Q: What is the target?

A: It is endoribonuclease YbeY from Chloroflexota, possibly just one domain, paired here with an 89-residue minibinder.

Q: The target sequence is: MIINIQIEPLFENEISEDLVSQVGRAVLAQSQAENEVETTIVLTDDETLRELNSQHLGIDAPTDVLSFPADEFDPDEQTTYIGDVVISVPRAREQAKTAGHPLENEISLLVVHGLLHLLGYDHDVEERKALMWEKQAEILTNLGIHINQLPE

The starting binder is: MPKLSEKEILILRKNPVLLGIVYSKKLKETGSPIKAFKLLVKNAKEKMKDKDLQKVMEYVEEEVGDSDDEVEEFMDLINDMIAEIAARQ

Modelled complex:
Amino acid sequence: MIINIQIEPLFENEISEDLVSQVGRAVLAQSQAENEVETTIVLTDDETLRELNSQHLGIDAPTDVLSFPADEFDPDEQTTYIGDVVISVPRAREQAKTAGHPLENEISLLVVHGLLHLLGYDHDVEERKALMWEKQAEILTNLGIHINQLPE
Amino acid sequence: MPKLSEKEILILRKNPVLLGIVYSKKLKETGSPIKAFKLLVKNAKEKMKDKDLQKVMEYVEEEVGDSDDEVEEFMDLINDMIAEIAARQ
Repeated sequence: MIINIQIEPLFENEISEDLVSQVGRAVLAQSQAENEVETTIVLTDDETLRELNSQHLGIDAPTDVLSFPADEFDPDEQTTYIGDVVISVPRAREQAKTAGHPLENEISLLVVHGLLHLLGYDHDVEERKALMWEKQAEILTNLGIHINQLPE
Repeated sequence: MPKLSEKEILILRKNPVLLGIVYSKKLKETGSPIKAFKLLVKNAKEKMKDKDLQKVMEYVEEEVGDSDDEVEEFMDLINDMIAEIAARQ
């Protein structure tokens, strides 16, 4: 598994790249793909997510994380690019404060959520939503990461 | 716009969102497409692990030279790739 991480300099002292990598590996271990998977996780600001949402999704929804799924198999590298996860650190900070757990735990939750979307989990109907949330809780528990209330 | 092979297009399709984010931020900082693009290429070399992407970005940098128009055409291609991904949901 290949996890590309870019944390904007403003946030480098708040968020551990090693933690994001560890969480990402735990999620990608759920993949049943025959070949190696590759993803990118971007930790950035609210302006970036608003612009991506406005320019490309046409949805005026408040968002802490956006997933951009892909399915790009490279036969030379024997890898599949599954897509990008883009996270707003300021939004996550507000949510962590409200929930009463550390920022790093909230970031971990958003990484799990975003990557499960890239792996094809979904919460658009109640049954799939329950399965996705069960998988999120399992992964976070196995990592020892406490979340006071799972996002909806 | 630089001529791109099928392999180079495949490489670019792996990371269009990150390329778009970095370019947009550098464009706001510099006010100059060519300066923003050179900083994007520097970011790719320093912070992106994909060596094939680094080579493609260096090739594109050579081909656009100092042309704002060529940079803008290339970034239009990147934005088109992002839009295709977004349309799939």

Where do they meet?

A: The site spans the target's strands and neighbouring helices and loops, mixing hydrophobic residues such as Leu52 and Phe68 with many acidic ones. Binder helices 1 and 4 make most of the contacts. All structures and binding effects here are computed, not measured.

Q: Binder Asp52, in helix 3, sits near the like-charged target Glu77, and Ile82, in helix 4, rests on target His56. If we make Asp52→Gly and Ile82→Ala, do we lose affinity?

A: No, predicted affinity is kept. Gly52 has no steady contact, and Ala82 only grazes target His56. Relieved repulsion might offset lost packing, but neither substitution is tried alone. Only improvements carry forward, so the start remains the best design so far.

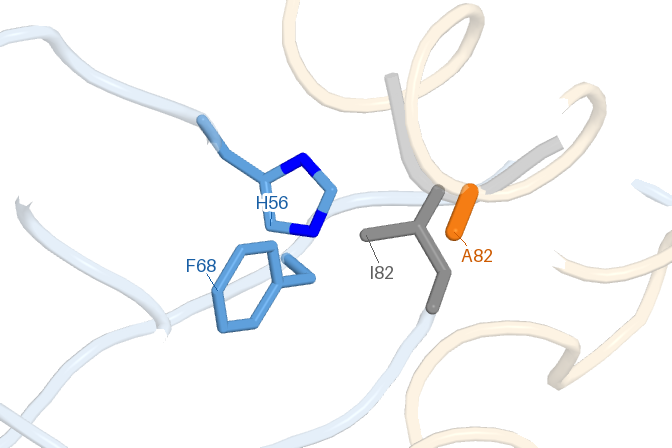
Ile82→Ala beside target His56 and Phe68, with the old side chain gray, the new one orange and target residues blue. In every panel, a dashed line is a polar contact in that particular model; a bond that most other predictions lack is treated as absent in the text.

Q: Binder Leu18, in helix 1, lies against target Gln6. How does Leu18→Val look for binding?

A: Unremarkable, with predicted binding unchanged. Valine touches target Gln6, Thr40 and Val42, so this strand surface seems to accept either aliphatic side chain.

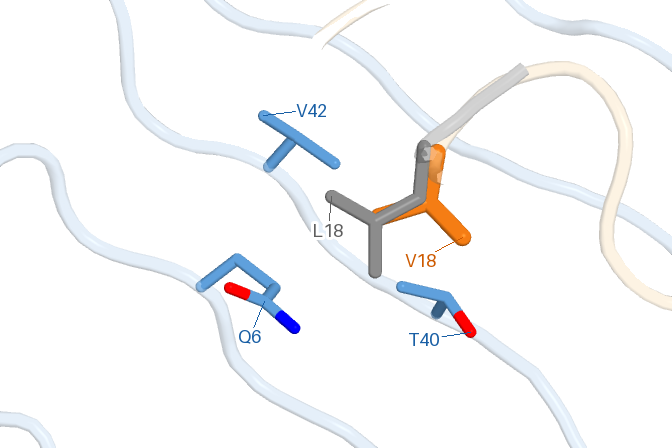
Leu18→Val with target Gln6, Thr40 and Val42.

Q: Leu10, in the same helix, brushes target Glu72 and Phe73. If we introduce Leu10→Glu, should we expect the binder to improve?

A: No, expect no meaningful change. Glutamate finds no steady partner, probably because this position is peripheral.

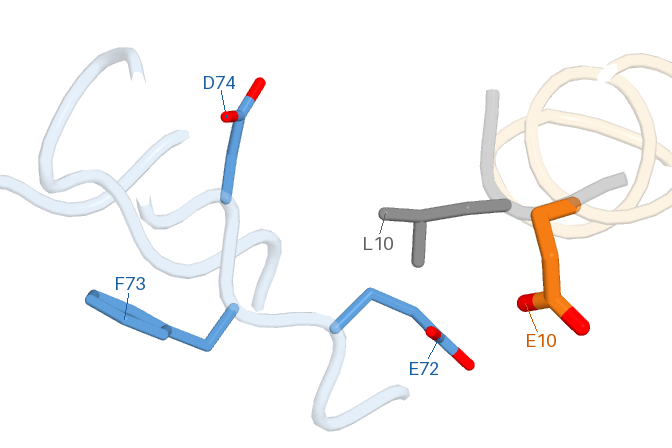
Leu10→Glu with target Glu72, Phe73 and Asp74.

Q: In helix 1, Lys14 forms a salt bridge with target Glu38, and has packing and a backbone hydrogen bond with Tyr81. Binder Lys25 lies along target Glu8, pairs with Glu8 and Asp45, and hydrogen-bonds to Thr48. Would Lys14→Tyr with Lys25→Tyr hurt the binder's grip?

A: Yes, predicted binding weakens greatly. The variant cannot be placed reliably, so its contacts are unknown. Removing both positive charges from an acidic site is a plausible cause.

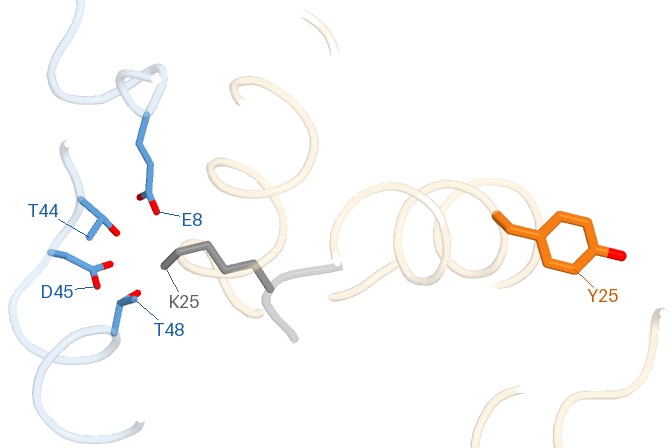
Lys25→Tyr, laid onto the earlier design's pose, with target Glu8, Asp45 and Thr48.

Q: Binder Val17, in helix 1, nestles against target Phe68 and Asp84. If we make Val17→Trp, do we lose affinity?

A: Yes, predicted affinity falls sharply. Tryptophan also reaches target Val42, Leu52 and Val86 and hydrogen-bonds to Asp84, but binder Ile21 loses target Val86. The bulky ring probably disturbs how the helix sits, despite the added contacts.

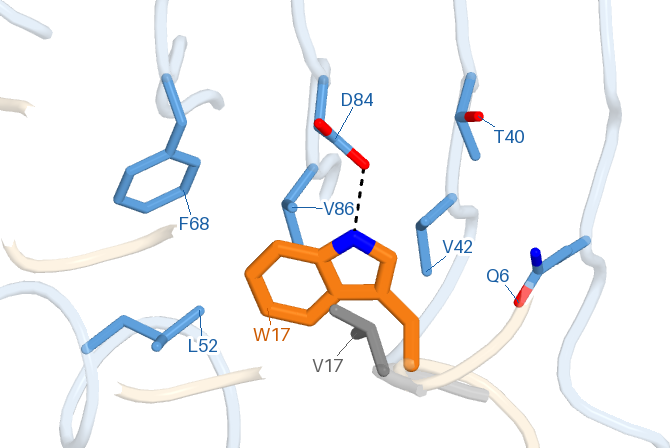
Val17→Trp, with the old binder laid onto the new pose, among target Val42, Leu52, Phe68, Asp84 and Val86.

Q: In helix 4, Asn79 skims target His56, while binder Ile82 leans on it. How does Asn79→Leu with Ile82→Tyr look?

A: Poor; modelled binding deteriorates. Leu79 makes no lasting contact, while Tyr82 meets target Leu52, His56 and Phe68, and binder Arg88 pairs with target Glu72. These contacts don't explain the decline, and either substitution could be responsible.

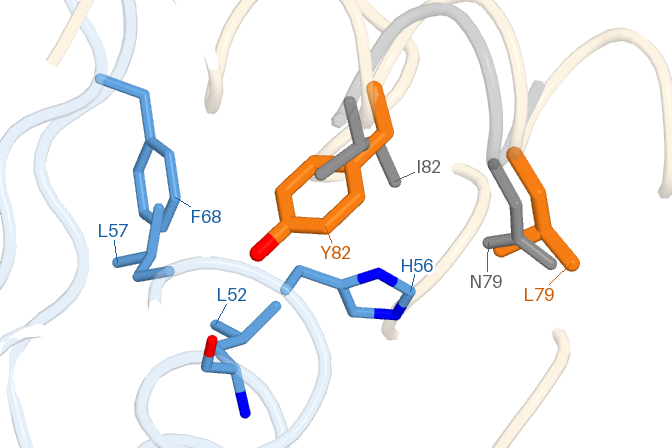
Ile82→Tyr and Asn79→Leu with target Leu52, His56, Leu57 and Phe68.

Q: Back at binder Leu10, which grazes target Glu72 and Phe73, should we expect Leu10→Ile to help?

A: No, expect much the same binding. Isoleucine, like glutamate, holds no steady contact, again suggesting a tolerant position.

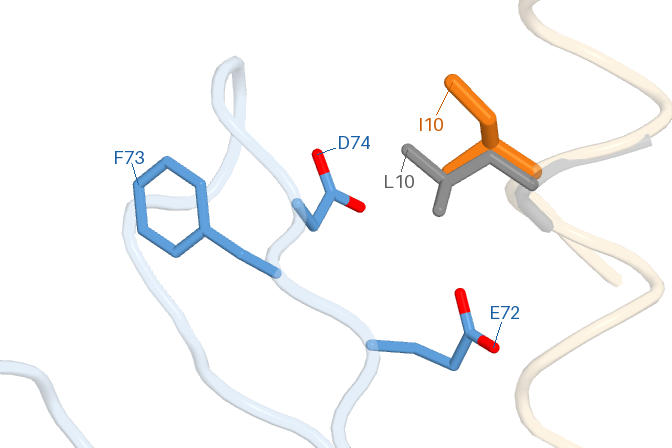
Leu10→Ile with target Glu72, Phe73 and Asp74.

Q: Would Lys25→Tyr alone, replacing the partner of target Glu8, Asp45 and Thr48, hurt the grip?

A: Yes, it is predicted to weaken binding. Tyrosine still lies against target Glu8, but the salt bridges and hydrogen bond vanish, which likely explains the loss. The steeper fall in the paired trial suggests binder Lys14 matters too.

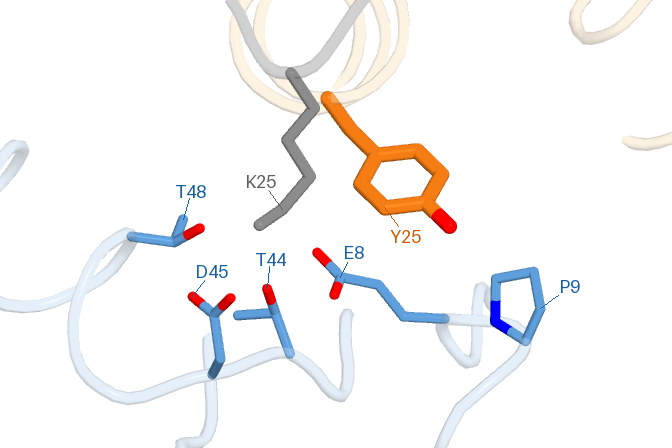
Lys25→Tyr with target Glu8, Asp45 and Thr48.

Q: Binder Arg13, in helix 1, only just reaches target Glu72. If we make Arg13→His, do we lose affinity?

A: No, computed affinity is kept. Histidine makes the same glancing contact, so there is apparently little to lose.

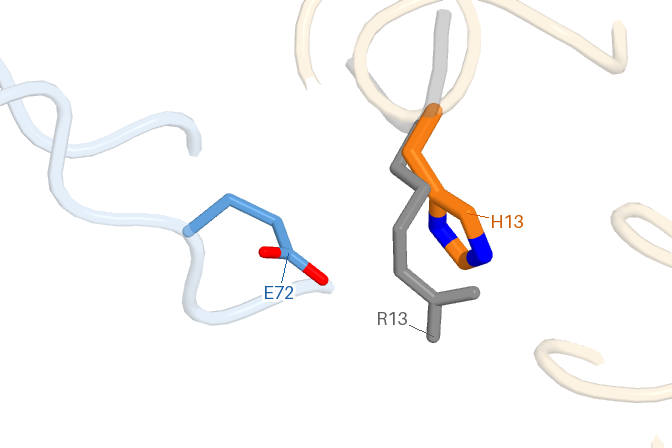
Arg13→His with target Glu72.

Q: How does Lys25→Gln with Ile82→Ser look, given the lysine's links to target Glu8, Asp45 and Thr48 and the isoleucine's to His56?

A: Very poor; predicted binding drops steeply, and no reliable bound arrangement emerges. Lost charge and lost hydrophobic packing may both contribute. The start is still the best design so far.

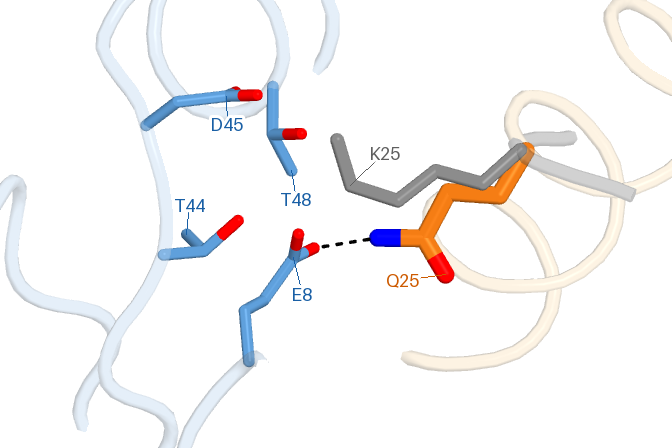
Lys25→Gln with target Glu8, Asp45 and Thr48.

Q: Binder Ile85, in helix 4, covers target Phe68 and Pro69. If we introduce Ile85→Met, should we expect improvement?

A: Yes, improvement is expected, making this the best design so far. Methionine keeps both partners, while binder Ile82 and Ala86 gain target Phe68 and binder Arg13 settles against target Glu72. Binder Lys47 loses its salt bridge to target Glu12. The flexible, unbranched side chain may let helix 4 fit more closely.

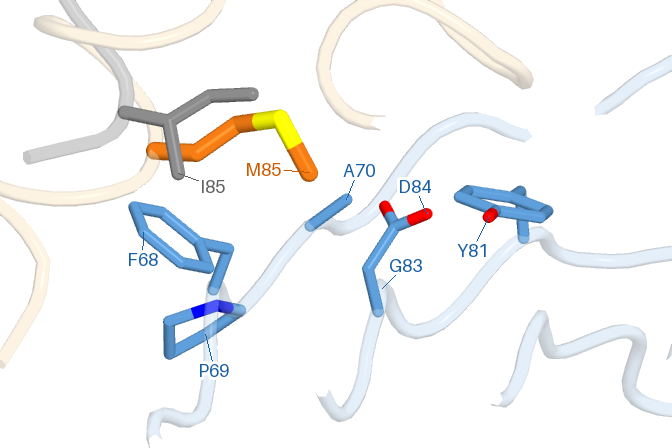
Ile85→Met with target Phe68, Pro69 and their neighbours.

Q: Binder Ile21, in helix 1, fits against target Thr48, Leu52 and Val86. With Met85 in place, would Ile21→Gly hurt the grip?

A: Yes, modelled binding weakens severely. Glycine scarcely reaches target Thr48 and Leu52, and binder Lys25 loses its hydrogen bond to Thr48. Glycine probably leaves a cavity and may loosen the helix.

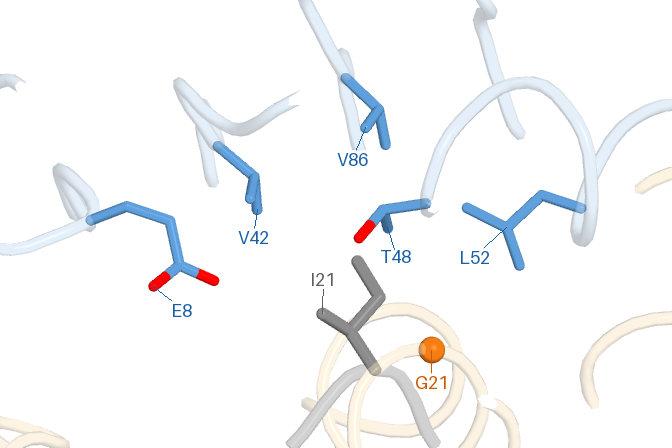
Ile21→Gly with target Thr48, Leu52 and Val86.

Q: Binder Asn43, in helix 2, has no steady target contact in the best design so far. If we make Asn43→Phe, do we lose affinity?

A: No, we gain predicted affinity, and Phe43 carries forward with Met85. The ring lightly touches target Gln6, binder Asn15 gains a hydrogen bond to target Thr40, and binder Leu10 leaves target Asp74. These small shifts don't clearly explain the gain.

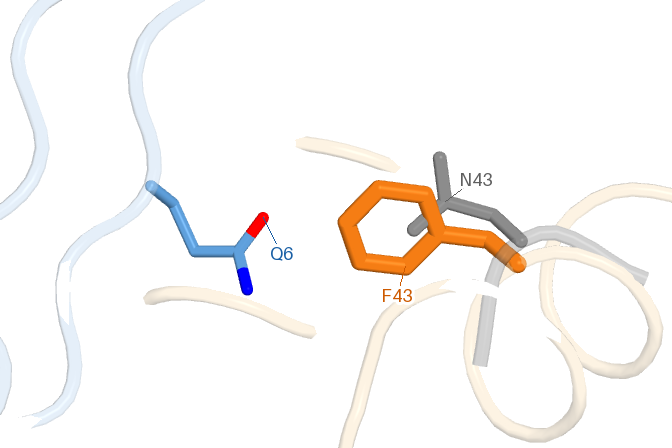
Asn43→Phe with target Gln6.

Q: Binder Ile82 now rests on target His56 and Phe68. How does Ile82→Asn look?

A: Poor; predicted binding declines, so Ile82 stays. Asparagine hardly touches either ring. A polar group may suit this aromatic patch badly; size alone seems a weaker explanation, since alanine is tolerated in the earlier paired trial.

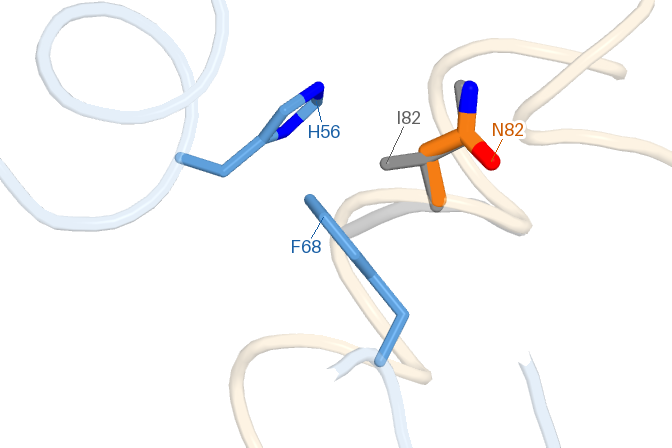
Ile82→Asn with target His56 and Phe68.

Q: In helix 1, Lys7 forms a salt bridge with target Asp76, and binder Leu18 touches target Gln6. Should we expect Lys7→Arg with Leu18→Val to improve the binder?

A: Yes, improvement is expected, and both join the best design so far. Arg7 pairs with target Asp74 and Asp76, while Val18 keeps target Gln6. Binder Leu10 regains target Asp74, and binder Asn15 loses its hydrogen bond. Valine's earlier neutral result points toward arginine's broad charged group spanning both acids, though arginine is never tried alone.

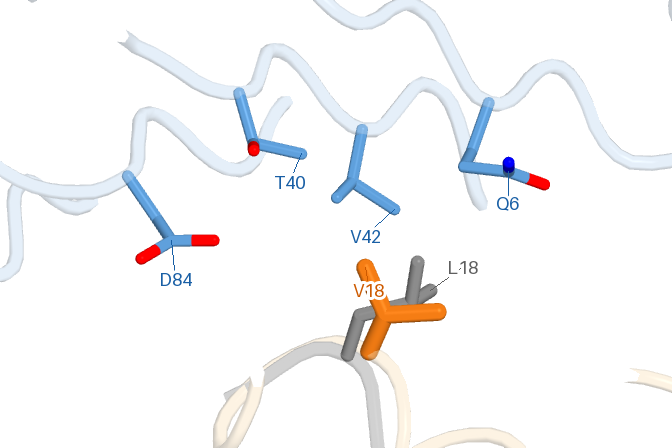
Leu18→Val with target Gln6, Thr40, Val42 and Asp84.

Q: Binder Lys28, in helix 1, pairs with target Glu47 and Glu51. The binder's terminal Gln89 touches target Pro69 and hydrogen-bonds to the Ser67 backbone. Would Lys28→Ser with Gln89→Ser hurt the grip?

A: No, predicted binding holds steady, and neither is kept. Ser28 has no stable partner, and Ser89 merely brushes target Leu57. The lost interactions may be too exposed to water to contribute much.

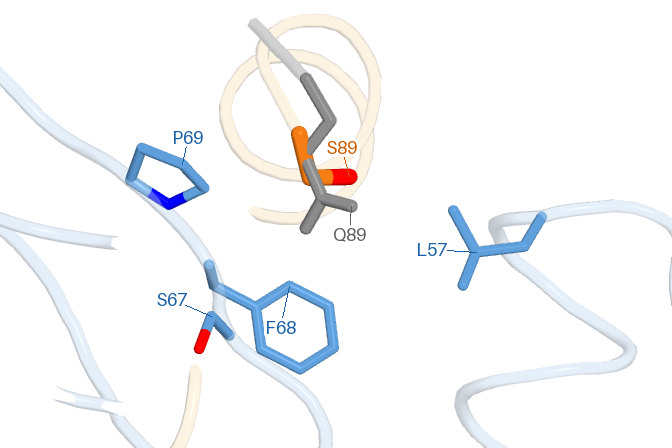
Gln89→Ser with target Leu57, Ser67, Phe68 and Pro69.

Q: Which design is best overall?

A: The one combining Lys7→Arg, Leu18→Val, Asn43→Phe and Ile85→Met, predicted to bind far better than the start, with a confidently modelled interface: MPKLSEREILILRKNPVVLGIVYSKKLKETGSPIKAFKLLVKFAKEKMKDKDLQKVMEYVEEEVGDSDDEVEEFMDLINDMIAEMAARQ

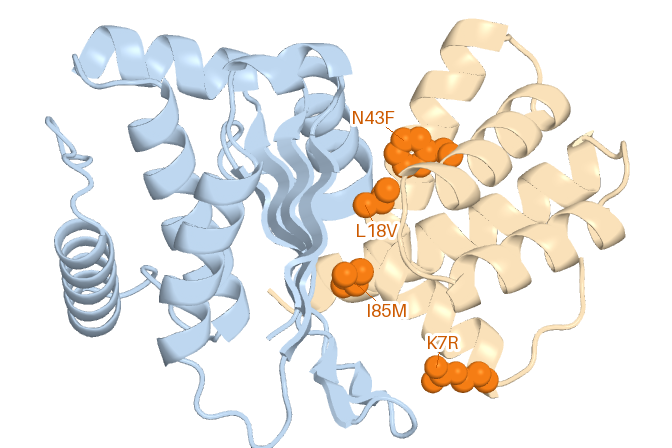
The final complex, with the target pale blue, the binder pale orange and side chains differing from the start as orange spheres.

Q: What does this target want from a binder?

A: The predictions favor positive charges along helix 1: Lys25 facing target Glu8 and Asp45, probably Lys14 facing Glu38, and probably Arg7 facing Asp74 and Asp76. Beside these they favor moderately sized aliphatic residues, with Val17 on target Phe68 and Ile21 on target Leu52. On helix 4, hydrophobic Ile82 and flexible Met85 suit the target's His56, Phe68 and Pro69 patch, while helix 2 does better with Phe43. Binder positions 10, 13, 18, 28 and 89 appear more forgiving.

They disfavor replacing Lys25 with a neutral residue, crowding position 17, emptying position 21 or putting asparagine at 82. Extra contacts from a larger side chain don't guarantee better predicted binding.